The target is a nucleotidyltransferase domain protein from an unclassified member of the Planctomycetota.

Target sequence: MTHIIEQNKQKLIDICRKYHVNTLDVFGSAATGEFDEHTSDIDLLVEFDSSVGANRFDNYFALLEELKSLFQRPVDLVEPGGLRNPYFIDSVNDTRRTIYAAS

Starting design, a 90-residue minibinder: SLKEEILRLIRELIEKILRSPNYYFDQWLIYLEEMREEIEDLEDEDDDEGDDKYEKKLKRLKAMAKDIEERDRRYRRRRRRRRRRRRRRR

Predicted structure:
Amino acid sequence: MTHIIEQNKQKLIDICRKYHVNTLDVFGSAATGEFDEHTSDIDLLVEFDSSVGANRFDNYFALLEELKSLFQRPVDLVEPGGLRNPYFIDSVNDTRRTIYAAS
Amino acid sequence: SLKEEILRLIRELIEKILRSPNYYFDQWLIYLEEMREEIEDLEDEDDDEGDDKYEKKLKRLKAMAKDIEERDRRYRRRRRRRRRRRRRRR
């Protein structure tokens, strides 16, 4: 688990609860341990709780801004339903690791 | 009108995303389509609430445009570095 995620774990949990996140996974370099503190983006896969409903758009972008502020770096926040490229989907699934799940 | 400006910007963003090599924005197409449907279903504007609602959406769309440009530049930089590494291995 990458240092930046572990250092911010409690704040991450609080943010995920605030924005109705059901699961949050990390993928890419942060998941594989190839994370470069100076150049790596944080790649996150999010699934929202179904209660979000019509507010999903605003909820997603508010979450994205809070995650950028939390990690002080670019964040790529992706939902599974929006992915079009099957090779990218496979790459995400091959590296993804869950870092938050709603209890 | 503000409604027409928002609809035009949505179309421009959709086209920009479809041309982008960056897969991270594909999900924004879903959100943009939903916003377009919401705006097209709006009839007459309320004097105060209608303007605030459109202005919030316009602000968000402009922020999205800025993010797309920034991330496309970062994505192209990453691909350029990978291509140079592959050539040097030969």
């Amino acid at each position: 688990m990458t240092h930046i995620i572990e250092q911010n774990k409690q704040k991450l949990i609080d943010i995920c609860r605030k924005y109705h996140v059901n699961t949050l996974d990390v993928f890419g370099s942060a998941a594989t341990g190839e994370f470069d503190e100076h150049t790596s983006d944080i790649d996150l896969l999010v699934e929202f709780d179904s209660s979000v409903g019509a507010n999903r758009f605003d909820n997603y972008f508010a979450l994205l801004e809070e995650l950028k502020s939390l990690f002080q770096r670019p964040v790529d926040l992706v939902e599974p339903g929006g992915l079009r490229n099957p090779y990218f989907i496979d790459s995400v699934n091959d590296t993804r690791r869950t870092i938050y799940a709603a209890s | 009108s503000l409604k027409e400006e928002i609809l035009r910007l949505i179309r421009e963003l959709i086209e920009k995303i479809l041309r982008s090599p960056n897969y991270y924005f594909d999900q924004w197409l879903i959100y943009l389509e939903e916003m377009r449907e919401e705006i097209e279903d709006l009839e007459d504007e309320d004097d105060d609430e209608g303007d605030d609602k459109y202005e919030k959406k316009l602000k968000r769309l402009k922020a999205m445009a800025k993010d797309i440009e920034e991330r496309d530049r970062r994505y192209r930089r990453r691909r350029r570095r990978r291509r140079r590494r592959r050539r040097r291995r030969r």

The site on the target includes a helix bearing the aromatic residues F57, Y60 and F61, a strand around D76, and loops carrying D41, E79 and R84. The binder meets it with its second and third helices. All structures and effects on binding described here are computed predictions, not measurements. Each variant is made from the best design so far, called the parent, and compared with it.

The predicted outcome of L18Y+L29I+K56G is no real change in binding. Y18, in the binder's first helix, rests against target R84, which leucine only grazed, while position 29 remains marginal. G56 gives up a salt bridge to target D58. These differences may be small or may cancel, and the starting design remains the parent.

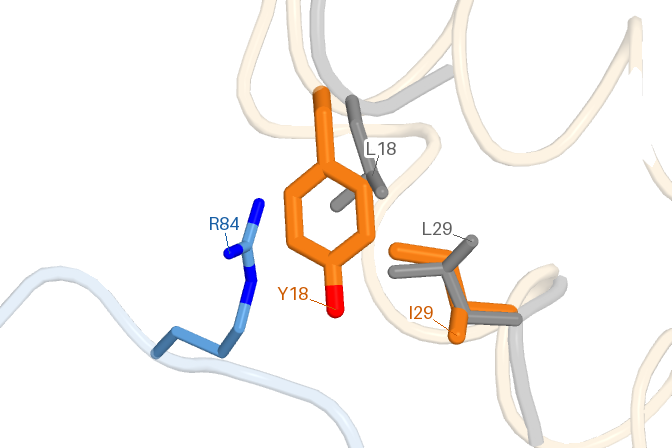
L18Y and L29I near target R84, with old side chains in gray, new ones in orange and target residues in blue. These views use one predicted model apiece and draw its polar contacts as dashes; the text counts only contacts that most of the models share.

Between the parent and Y31H+M35F+R60K+R74K, the better predicted binder is the parent, by far. Its Y31 lies against target R56, F57 and Y60 and hydrogen-bonds to E79, while its M35 and R60 also cover target F57. Histidine offers less hydrophobic surface than tyrosine, which may matter here, but the variant cannot be placed reliably on the target, so the cause stays open.

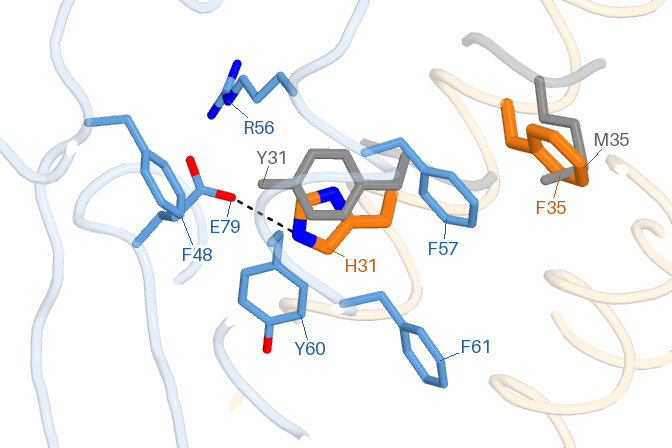
Y31H and M35F with target R56, F57, Y60 and E79.

With Y23Q+R60F+R71I, the binder is expected to hold the target less firmly. The changes remove a ring that meets target N85 and F88, an arginine lying along target F57 and F61, and the charge that pairs with target D76. The modelled complex is too uncertain to show what the replacements do, and the variant is dropped.

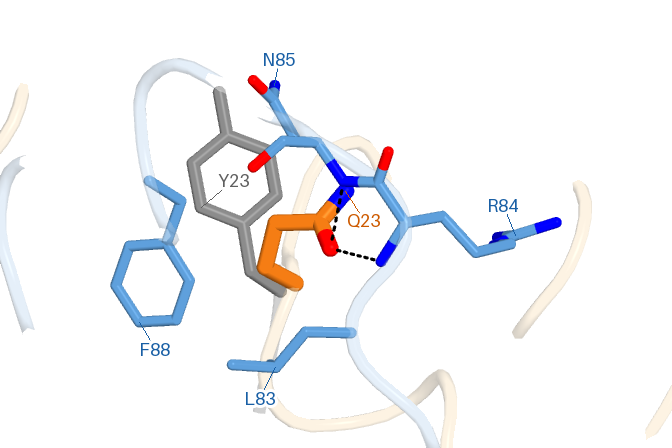
Y23Q with target L83, R84, N85 and F88.

Q27T+R71Q leaves computed binding about the same. The shorter T27 keeps a hydrogen bond to the backbone of target E79 but loses those to Y60 and the L77 backbone. Binder Q71 gives up the salt bridge to target D76. Binder R78 takes over that pairing and binder D26 bonds to the target's R84 backbone, which may compensate. The parent stays.

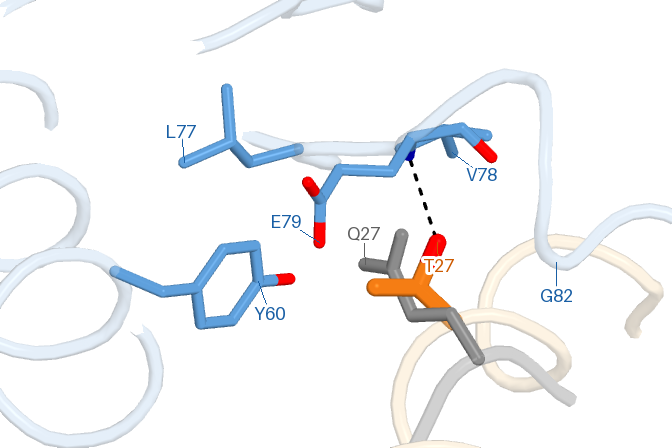
Q27T among target Y60, L77, V78, E79 and G82.

Of the parent and Y23W+I30N+D67E, the variant is predicted to bind better. Binder E67, one methylene longer than aspartate, keeps the salt bridge to target K68 and now reaches L64, although it still lies near the like charge of target E65. Binder W23 retains packing on target N85, and the binder's N30 makes no lasting contact. Binder Y24 also shifts, bonding to target Y60 and the L77 backbone. Either the added reach or this shift could account for the gain, and all three changes are carried forward.

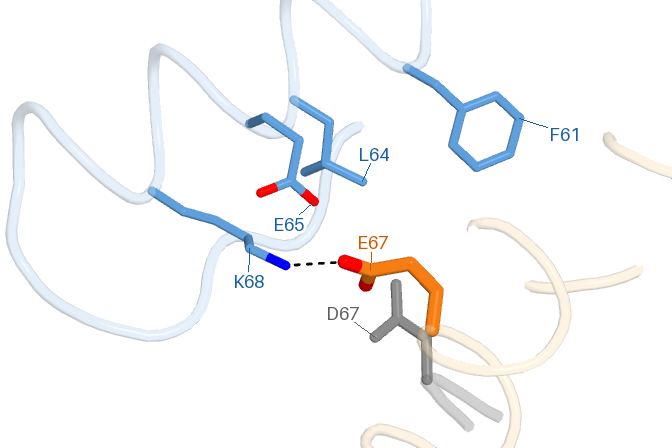
D67E facing target F61, L64, E65 and K68.

With Y31R+E67N, the modelled hold on the target is far weaker. R31 forms a salt bridge with target E79 but loses the ring's contact with target R56. Binder N67 hydrogen-bonds to target E65 and K68, in place of a salt bridge and packing against target L64. The new polar contacts apparently do not repay what is lost, and neither change is kept.

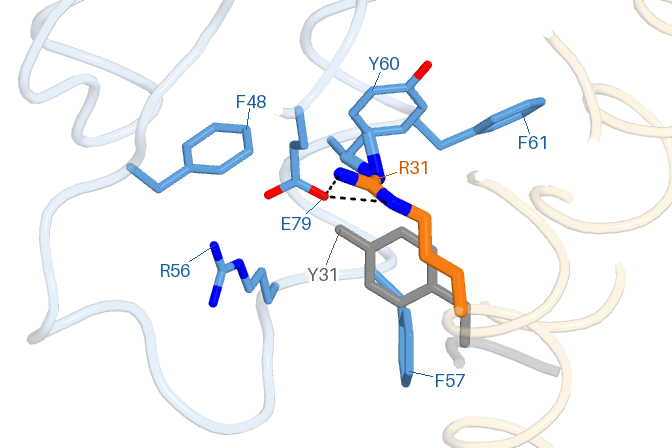
Y31R with target R56, F57, Y60 and E79.

The outcome of Q27H+Y75K is a predicted gain in binding. H27 preserves glutamine's hydrogen bonds to the target backbone at L77 and E79. It trades the bond to target Y60 for one to the E79 side chain, and its ring settles against Y60, V78 and E79. Histidine plausibly suits this spot because it combines a flat surface with hydrogen-bonding nitrogens. Binder Y24 returns toward target D43, and position 75 has no stable contact before or after. This variant becomes the parent.

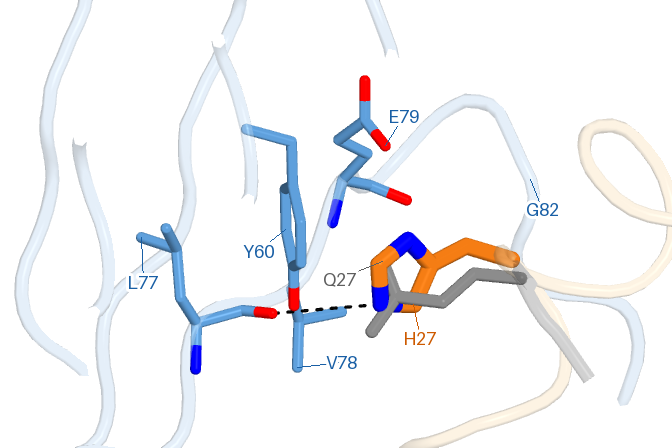
Q27H among target Y60, L77, V78, E79 and G82.

Compared with W28V+M35Y, the parent is much the better binder in the prediction, and it is retained. Its W28 packs against target Y60 and F61 and hydrogen-bonds to Y60, whereas the small valine scarcely reaches Y60. Binder Y35 meets target F57 as methionine did. Lost aromatic packing at 28 is the likelier cause, though binder Y24 also loses contact with target F27 and D43.

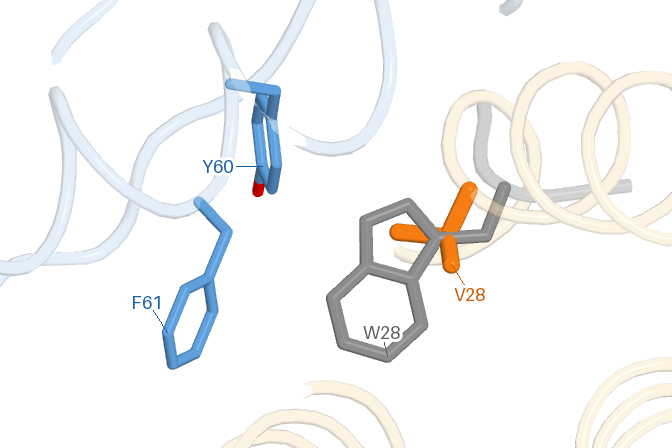
W28V beside target Y60 and F61.

With D26Q+L29Q+Y31I+R78N, the binder is predicted to grip far less firmly. Isoleucine removes the ring that lay on target R56 and F57, glutamine replaces a leucine resting on target R84, and asparagine cannot supply the salt bridge to target D41. No dependable bound structure emerges to separate these effects, and the parent stands.

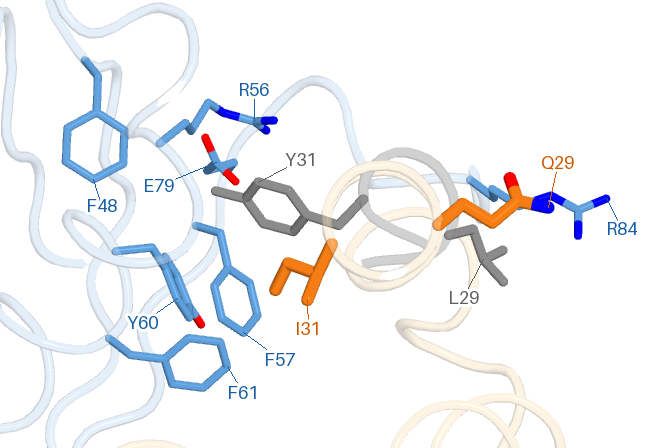
Y31I and L29Q with target R56, F57, Y60, E79 and R84.

Y24A+Y31F+R60Q+M64L brings a gain in computed binding. F31 lies against target R56, F57 and Y60, so the tyrosine hydroxyl and its bond to target E79 appear dispensable. Binder Q60 stays on target F57 and replaces a salt bridge to D58 with a hydrogen bond, while binder L64 takes methionine's place on target F61. Binder A24 keeps only target F88 from tyrosine's broad set of contacts. The contacts alone do not explain the improvement, and the four changes pass together into the new parent.

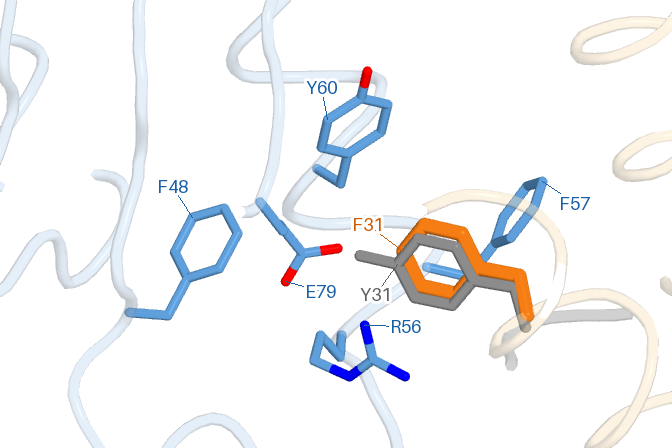
Y31F with target F48, R56, F57, Y60 and E79.

Between the parent and L29R+L64M+E67K+R71K, the prediction strongly favors the parent. R29 puts a positive charge beside target R84. Binder K67 leaves target F61, L64 and K68 and turns toward D76, with which binder K71 also pairs. Salt bridges from binder E33 to target R84 and from binder R74 to target D76 disappear. Since binder M64 still meets the target's aromatic rings, misplaced charge seems the more likely fault. The variant is set aside.

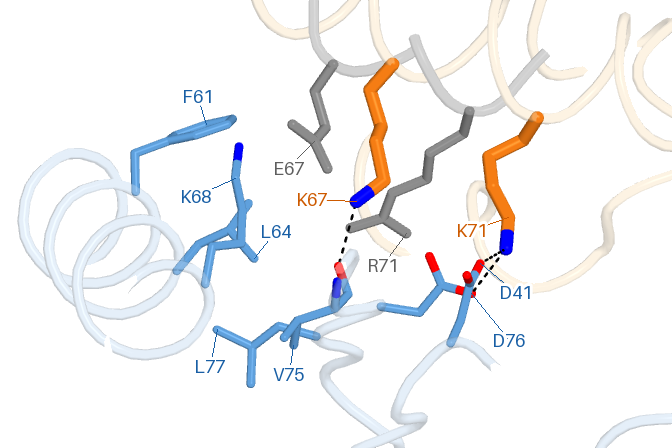
E67K and R71K with target D41, L64, K68 and D76.

With W23P+W28F, the binder is expected to hold the target more firmly. P23 touches target N85 and F88 as tryptophan did, and proline is often well tolerated near the start of a helix. Binder F28 stays against target Y60 but cannot hydrogen-bond to it. Binder R71 now bonds to that tyrosine and to the target's L77 backbone, and binder L64 gains target F57. Smaller side chains may let the third helix seat more closely. Both changes are carried forward.

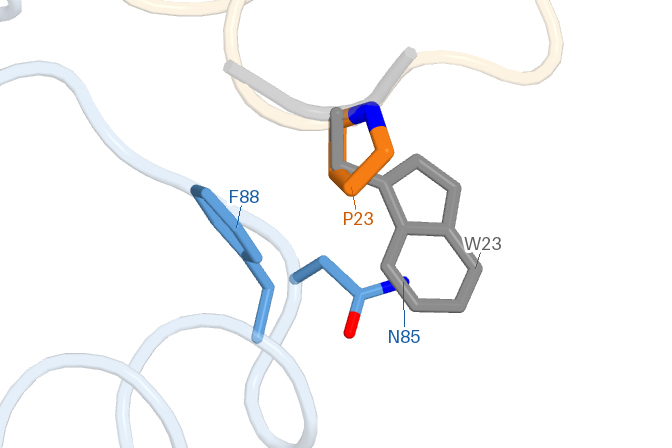
W23P beside target N85 and F88.

The predicted outcome of N30Q+F31M+E34W+Q60H is a large loss of binding. M31 no longer touches target R56, and binder W34 rests on that arginine where glutamate formed a salt bridge. Binder Q30 and H60 add packing, on target G82 and on target D58 and F61 respectively. Poorer recognition of R56 may outweigh those additions, and the parent is kept.

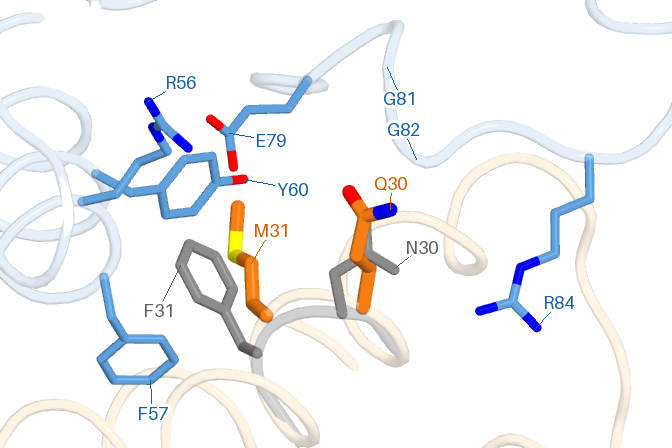
F31M and N30Q with target R56, F57, Y60, E79 and G82.

Of the parent and R8E+K56R, neither is the clearly better predicted binder. Position 8 makes no persistent contact in either form. Arginine at binder position 56 loses lysine's salt bridge to target D58, as glycine did earlier, suggesting that this pair contributes little. The parent is unchanged.

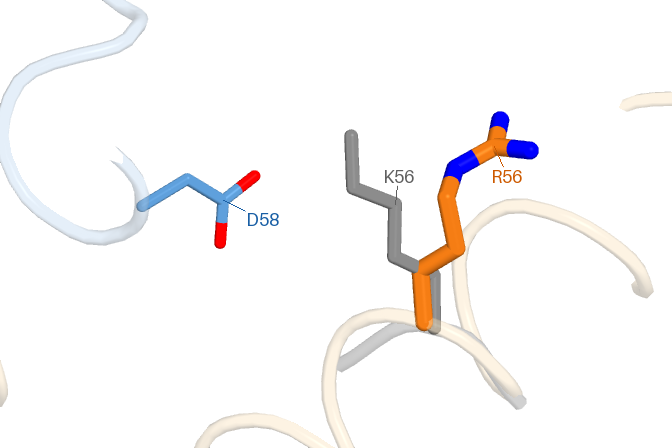
K56R with target D58.

With K16I+E55R, the modelled hold is about as firm as before. These positions, in the first and third helices, do not steadily engage the target with either the old or the new side chains, which fits the result. Neither change is adopted.

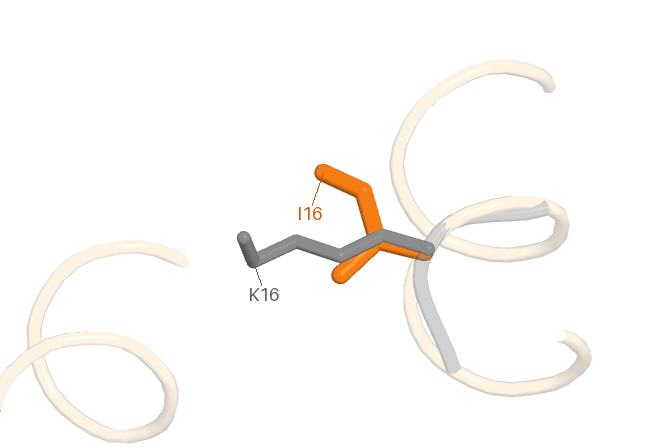
K16I, with no target residue close enough to be drawn.

D26F+N30D+E34D+E67D produces a large predicted loss. Shortening glutamate to aspartate preserves charge but costs reach: binder D34 loses target R56, and binder D67 loses target L64 and K68. In addition, binder F26 lacks the packing on target R84, and binder H27 loses its bond to the target's E79 backbone. Any of these could contribute, and the variant is discarded.

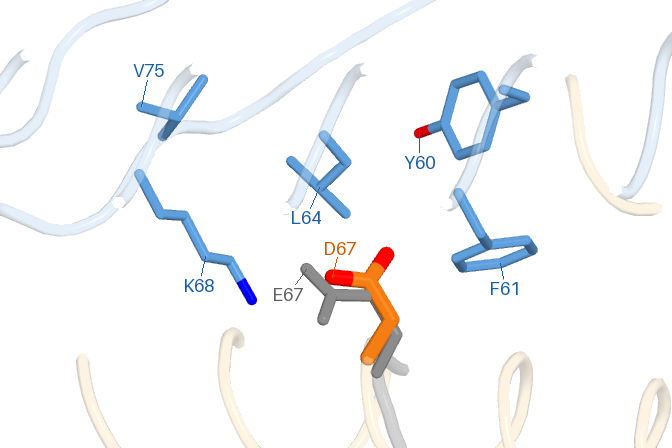
E67D with target Y60, F61, L64, K68 and V75.

Against M35L+E67D+R74E+R86G, the parent is by far the better computed binder. E74 places a negative charge near target D41, where arginine paired with both D41 and D76. Binder D67 keeps target K68 but loses F61 and L64, and binder R71 loses its bonds to target Y60 and the L77 backbone. Binder L35 still meets target F57, and position 86 has no steady partner, so the charge reversal and the shorter acid are the main suspects.

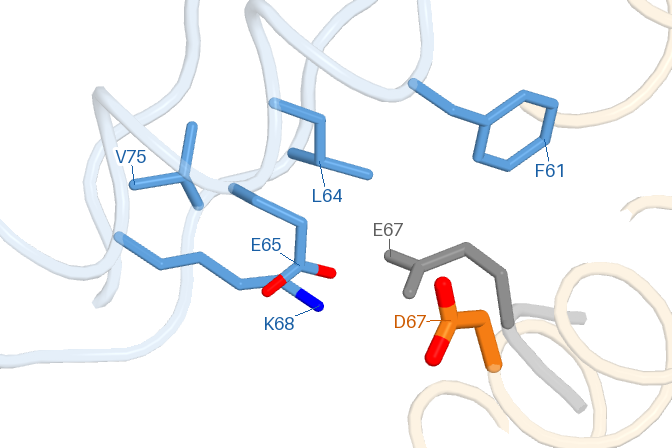
E67D with target F61, L64, E65, K68 and V75.

The best design overall is therefore the parent established by W23P+W28F. It differs from the start by Y23P+Y24A+Q27H+W28F+I30N+Y31F+R60Q+M64L+D67E+Y75K and is predicted to bind far better, with a confidently modelled interface.

Final sequence: SLKEEILRLIRELIEKILRSPNPAFDHFLNFLEEMREEIEDLEDEDDDEGDDKYEKKLKQLKALAKEIEERDRRKRRRRRRRRRRRRRRR

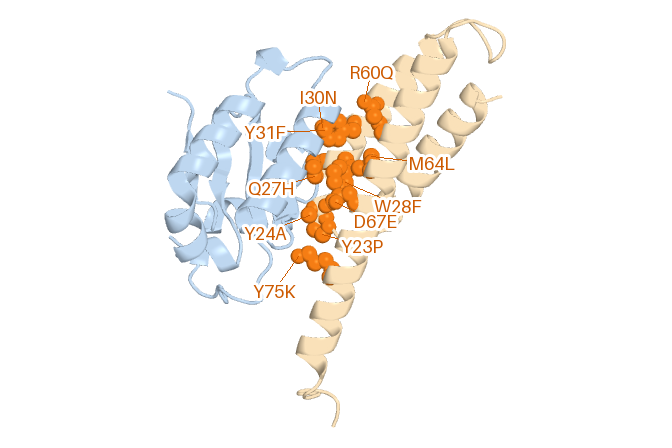
The final complex, with the target in pale blue, the binder in pale orange and side chains that differ from the start as orange spheres.

The predictions favor a binder that covers the target's F57, Y60 and F61 with hydrophobic side chains: phenylalanine at 28 and 31, supported by methionine at 35 and leucine at 64, with glutamine at 60 on the edge. They favor histidine at 27, which both packs and hydrogen-bonds to the target backbone at L77 and E79. Compact residues suffice at binder positions 23 and 24, beside target N85 and F88.

Around this core, the favored charges complement the target and are long enough to reach it. Binder glutamates at 33, 34 and 67 meet target R84, R56 and K68 respectively, and binder arginines at 71, 74 and 78 face the acidic patch of target D41 and D76. Because the changes come in groups, each single-position preference is an inference. On that basis, the changes to avoid are those that accompany large predicted losses: a small residue at 28, loss of the six-membered ring at 31, shortened or neutral side chains at 34 and 67, positive charge at 29 or 67, and negative charge at 74.